# Editing a nanobody against a Eubacteriales helix-turn-helix protein

A protein surface that mixes charged, polar and nonpolar groups poses a problem of balance: a binder must cover the nonpolar parts while finding partners for the polar groups it buries. Here the target is a helix-turn-helix protein from Eubacteriales, and the binder is a nanobody. All structures and binding effects are computed estimates, untested by experiment.

Target sequence: MLDYIVIGSRIRKFRQERGITQEDLAFQVNTSTAYISNIERGIKKPSLQKLAEIADVLHVTVNDFIYISPSTANPNFDRDLQYMISMCTPEKQRKITKNIAEIIKMFLSE

Starting nanobody: QVQLVESGGGLVQAEGSLRLSCLVSGDNVILLIAGWYRQAPGKQREFVARINSYDYIKYADSVRGRFTISKDNSKKTLYLQMGSLQPEDTAVYYCRLVYRGSYWGQGTQVTVSS

Numbering is sequential along each chain, and edits always refer to the nanobody. Each mutant is compared with the baseline, the best design so far. The first baseline is the starting nanobody, which has no reliably modelled position on the target.

## 1. Y54N + Y56R + S102R

Two CDR2 tyrosines become asparagine and arginine, and a CDR3 serine becomes arginine. None has established contacts. For this mutant, the predicted strength of binding shrinks. Its placement is also uncertain, so contacts cannot explain the loss.

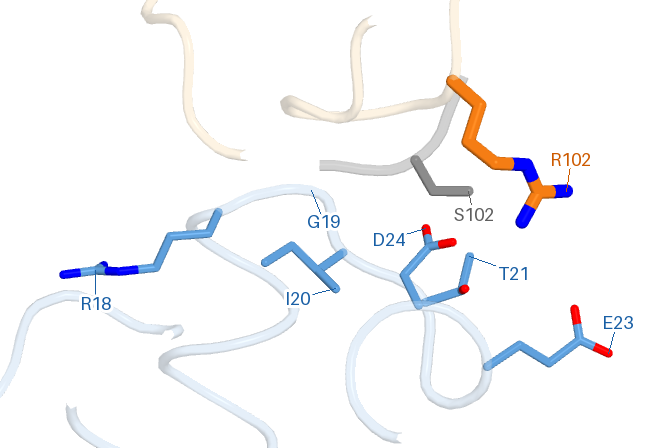
S102R near target R18, G19, I20 and D24, with the old side chain gray, the new one orange and target residues blue. These views use one predicted model apiece and draw its polar contacts as dashes; the description keeps to bonds found in a majority of the models.

## 2. R50I + N52I

Isoleucines replace two polar CDR2 residues with no known partners. The pair is predicted to weaken binding. The added nonpolar surface yields no dependable docking arrangement, and the baseline stands.

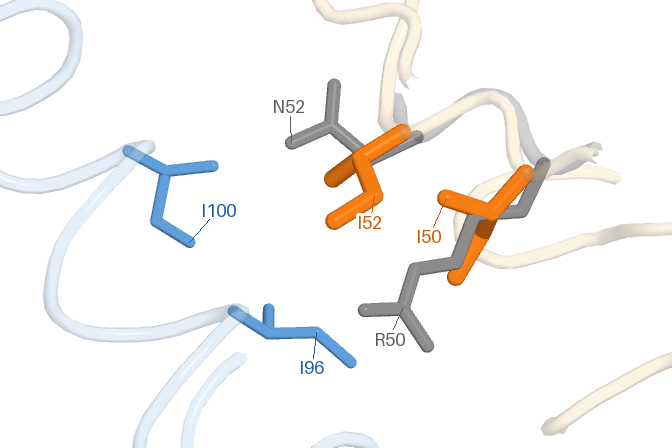
R50I and N52I near target I96 and I100, with the old binder overlaid on the new pose.

## 3. L32F + Y54N

CDR1 gains an aromatic ring and CDR2 loses one, again at positions without defined contacts. The calculations flag an affinity loss. The binding site remains unresolved, leaving the cause unknown.

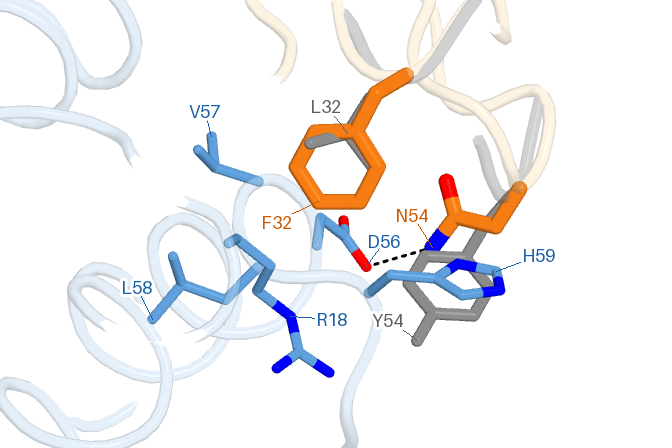
L32F and Y54N near target R18 and D56 to H59, with the old binder overlaid on the new pose.

## 4. L32Y + R50M + G101Q

One residue changes in each CDR, none with an assigned partner. Together the edits help predicted binding greatly, and the mutant becomes the baseline.

A defined interface appears. Y32 rests against target Q28 and V57 and hydrogen-bonds to target D56. M50 lies against target F27, and Q101 against target R18. Flexible, nonpolar methionine plausibly suits the exposed ring, while tyrosine offers both a packing face and a polar tip. Their individual shares cannot be separated.

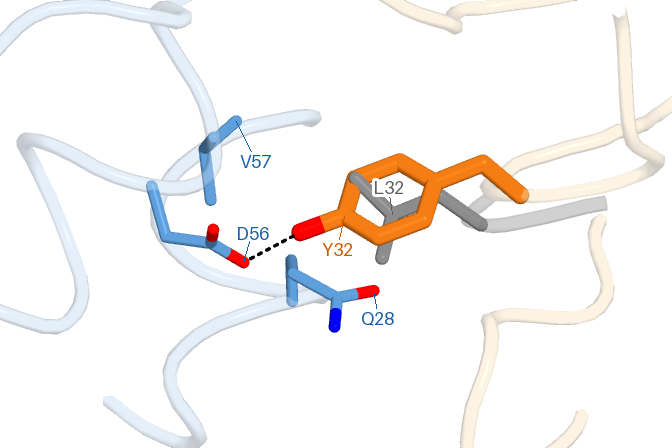
L32Y beside target Q28, D56 and V57.

## 5. Y32F + I33L + R96F

In CDR1, Y32 holds the contacts just described, and I33 touches target Q28. In CDR3, R96 forms a salt bridge with target D24 and a hydrogen bond to the target G19 backbone. Predicted binding strength falls sharply.

The nanobody docks differently, with F32 on target I20, D24 and Q28, L33 on target R18, and F96 on target H59. Neither phenylalanine can make the side-chain hydrogen bonds of its predecessor, which may explain the move.

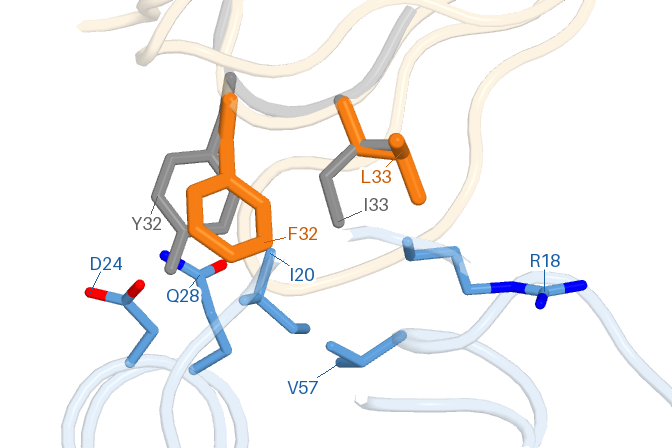
Y32F and I33L among target R18, I20, D24, Q28 and V57, with the old binder overlaid on the new pose.

## 6. Y54F + Y56N

In CDR2, Y54 leans on target Q28, while Y56 only grazes target F27. These edits are predicted to strengthen binding, and both are carried forward.

F54 keeps the contact with target Q28, and N56 now sits against target F27. The smaller asparagine may fit more easily beside that ring, and the hydroxyl at 54 appears dispensable.

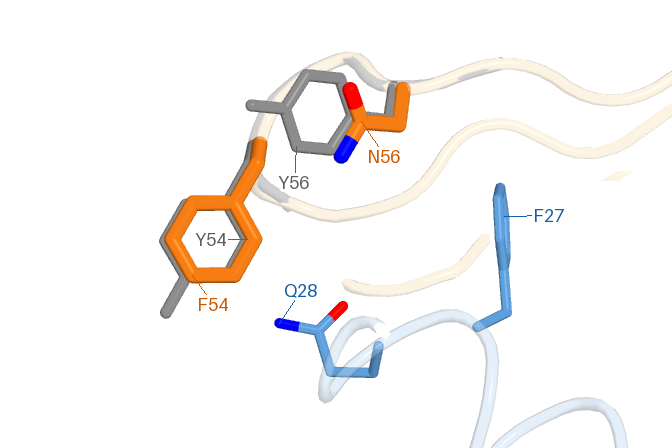
Y54F and Y56N beside target F27 and Q28.

## 7. I51L + S53R + S102V

In CDR2, I51 brushes target F27, and S53 hydrogen-bonds to target Q28 through both backbone and side chain. S102 lies against target G19 and shares a backbone hydrogen bond with target R18. The models flag a large affinity loss.

The mutant cannot be placed reliably. Both serines sit close to the target, so a long arginine or branched valine may crowd the interface.

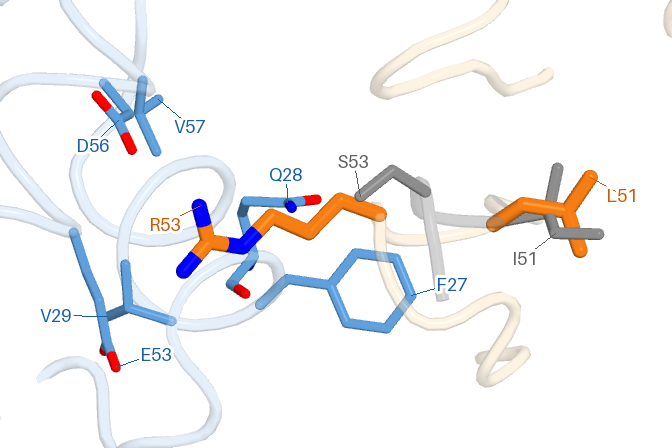
S53R and I51L near target F27, Q28 and V57, with the mutant overlaid on the baseline pose.

## 8. K58W + V98Y

K58, in CDR2, contacts target F27, and V98, in CDR3, contacts target I20. Installing the two aromatics hurts predicted binding severely. No clear docking mode survives. The rigid rings may be too large for spaces that accommodate a flexible lysine and a compact valine.

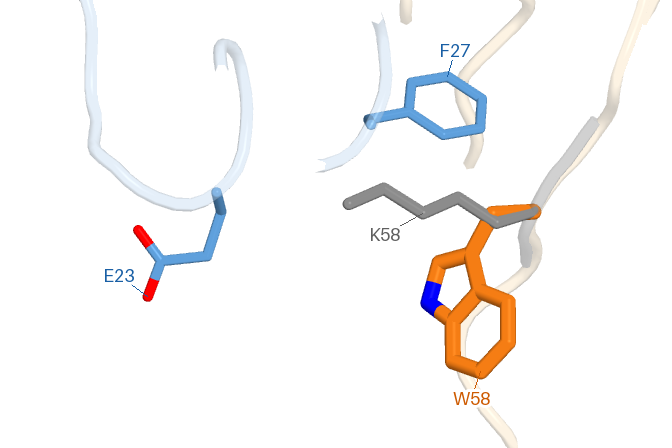
K58W near target E23 and F27, with the mutant overlaid on the baseline pose.

## 9. Y32L + M50R + Q101G

These edits restore three starting residues. In the current baseline, Y32 touches target Q28 and V57, M50 touches target F27, and Q101 touches target R18. The computed strength of binding drops steeply.

Placement becomes uncertain again. The trio evidently matters as a group even with F54 and N56 present.

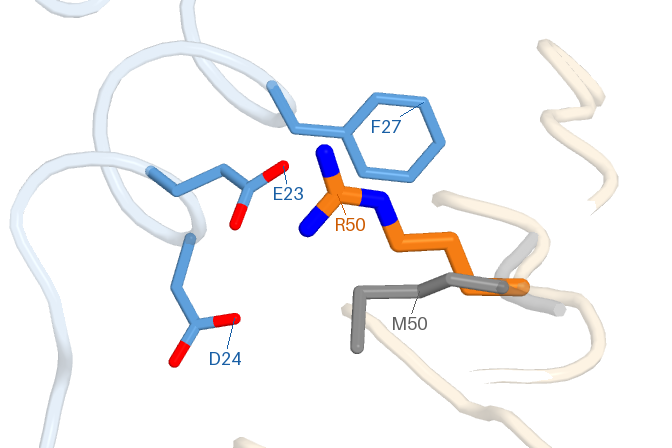
M50R near target E23, D24 and F27.

## 10. S102A

This edit removes a hydroxyl from the CDR3 residue that meets target G19 and the backbone of target R18. It is predicted to strengthen binding and joins the baseline.

A102 preserves both contacts, and I33 gains one with target D24. Because the hydrogen bond runs between backbones, it needs no serine hydroxyl. Alanine probably fits the close approach while sparing the cost of burying a polar group. As the sole edit, it accounts for the gain.

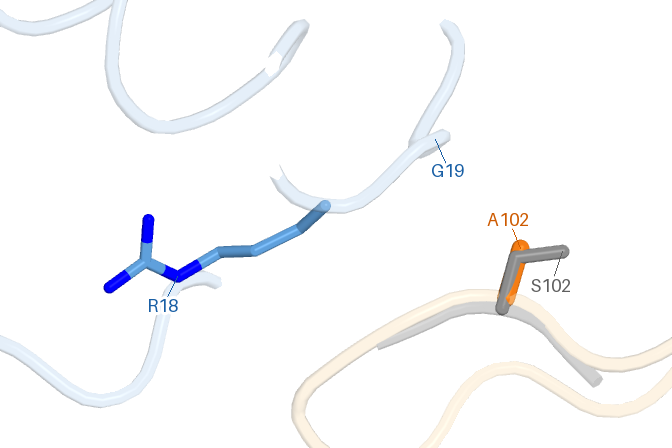
S102A beside target R18 and G19.

## 11. I33Y + N56V

I33 sits against target D24 and Q28, and N56 against target F27. The calculations flag a major loss of affinity, and the interface is no longer well defined. Tyrosine may overfill the space at 33, or branched valine may fit poorly at 56.

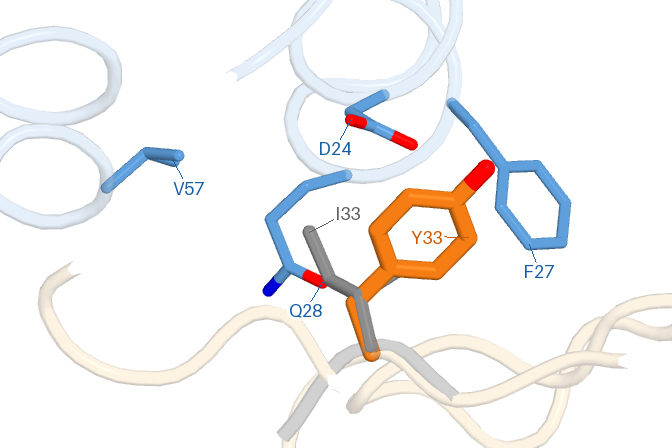
I33Y near target D24, F27, Q28 and V57, with the mutant overlaid on the baseline pose.

## 12. F54N + A102E

F54 covers target Q28, while A102 meets the target loop at G19 and the adjacent R18 backbone. This pair hurts predicted binding badly.

The nanobody shifts to another orientation, where N54 hydrogen-bonds to target D56 and H59 and E102 has no persistent partner. The new bonds apparently do not repay the loss of ring packing and the backbone link.

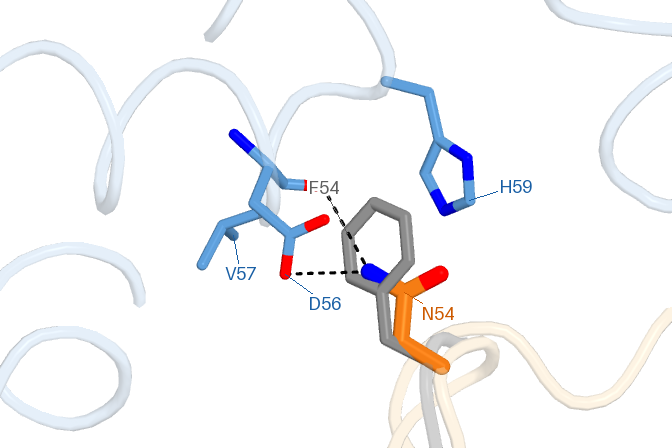
F54N beside target D56, V57 and H59, with the old binder overlaid on the new pose.

## 13. N52S + F54Y

N52, in CDR2, both touches target F27 and hydrogen-bonds to its backbone, and F54 rests on target Q28. For this mutant, predicted binding strength declines.

S52 and Y54 keep the packing, but the hydrogen bond disappears, probably because serine is too short. The restored hydroxyl at 54 may also contribute.

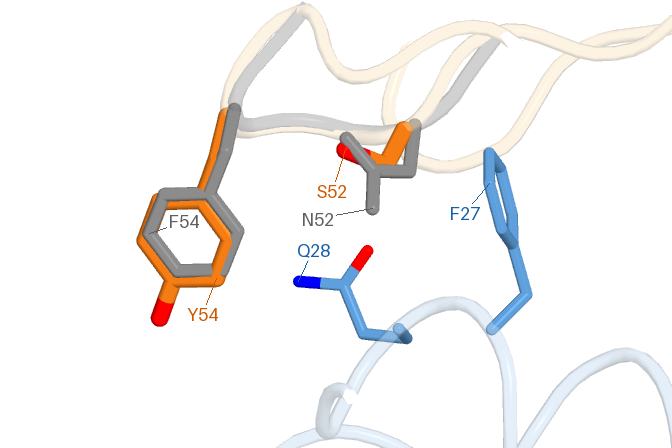
N52S and F54Y beside target F27 and Q28.

## 14. S53Q + I57A + R96S

S53 hydrogen-bonds to target Q28, I57 in CDR2 skims target F27, and R96 engages target D24 and G19. The combination is predicted to weaken binding greatly.

The model finds no convincing placement. Serine cannot replace the salt bridge at 96, and glutamine may be too long for position 53.

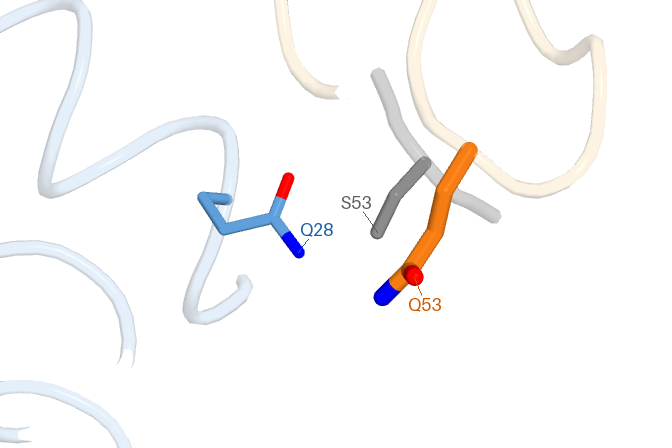
S53Q near target Q28, with the mutant overlaid on the baseline pose.

## 15. F54Y + V98L + R100Y

F54 contacts target Q28, while CDR3 residues V98 and R100 contact target I20 and H59, respectively. The models flag a large fall in affinity and leave the docking unresolved. Earlier designs dock with Y54, so the CDR3 edits are the likelier cause, perhaps through added bulk at 98 or lost flexibility at 100.

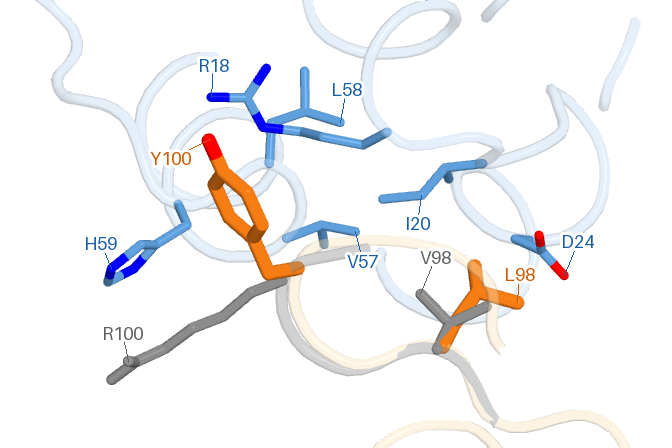
R100Y and V98L near target R18, I20 and H59, with the mutant overlaid on the baseline pose.

## 16. N52G + R96K

N52 bonds to the target F27 backbone, and R96 links target D24 and G19. The edits hurt predicted binding greatly, and the complex loses its defined geometry.

Glycine removes the amide at 52. Lysine retains the charge at 96 but may be unable to reach two partners as arginine's forked guanidinium group does.

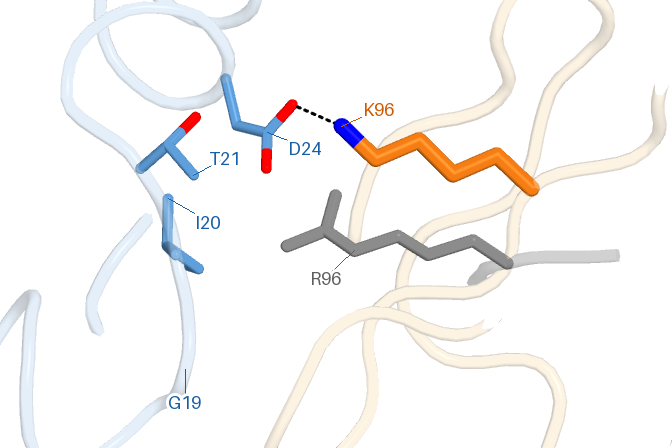
R96K near target G19, I20, T21 and D24.

## 17. Y32H + N52D

Y32 lies against target Q28 and V57, and N52 against target F27, bonded to its backbone. Predicted binding strength shrinks markedly, with no trustworthy placement remaining.

Histidine offers a smaller, more polar ring. Aspartate matches asparagine in shape but cannot normally donate a hydrogen bond, a likely defect if the partner is a backbone carbonyl.

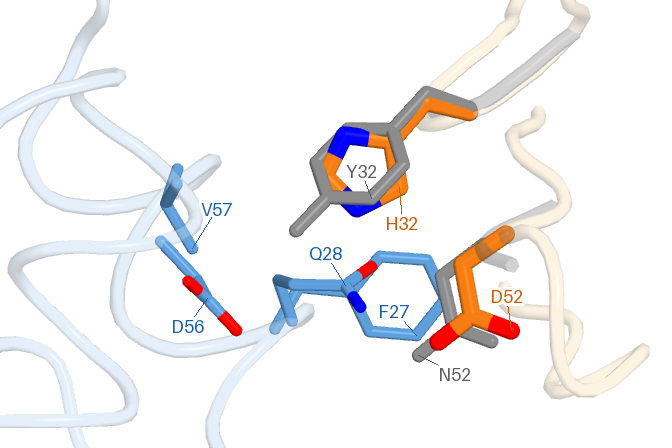
Y32H and N52D near target F27, Q28, D56 and V57, with the mutant overlaid on the baseline pose.

## The resulting design

The best design is mutant 10, which carries L32Y + R50M + Y54F + Y56N + G101Q + S102A. It is predicted to bind far better than the starting nanobody, through a confidently modelled interface.

Final sequence: QVQLVESGGGLVQAEGSLRLSCLVSGDNVILYIAGWYRQAPGKQREFVAMINSFDNIKYADSVRGRFTISKDNSKKTLYLQMGSLQPEDTAVYYCRLVYRQAYWGQGTQVTVSS

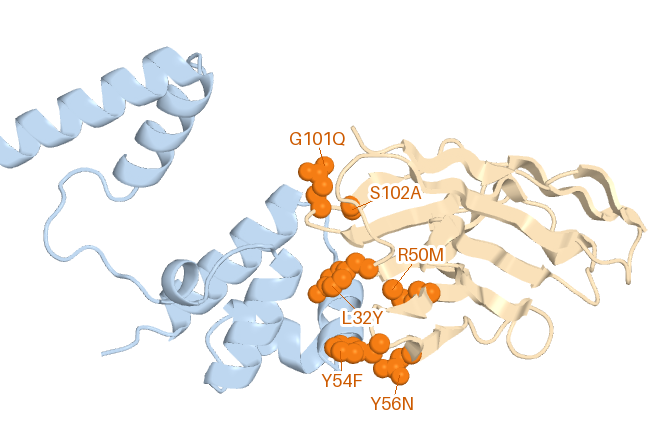
The final complex, with the target pale blue, the nanobody pale orange and side chains that differ from the start as orange spheres.

## What the target wants from a binder

The predictions favor enclosing the helical target residues F27 and Q28 with side chains of well-matched size. Nonpolar M50, the amides N52 and N56, and flexible K58 surround target F27, with N52 also bonding to its backbone. Target Q28 takes aromatic packing from Y32 and F54, aliphatic packing from I33, and hydrogen bonds from the small S53.

Along the neighboring target loop, the models favor arginine at 96 to join target D24 and G19, compact valine at 98 against target I20, and alanine at 102 for a close backbone approach to target R18. The long polar side chains of R100 and Q101 add contacts with target H59 and R18.

The predictions argue against added bulk at 33, 53, 58, 98 and 102, and against replacing Y32, N52 or R96, even with similar residues. These cautions all come from combined edits, so they describe a pattern rather than the cost of any single substitution.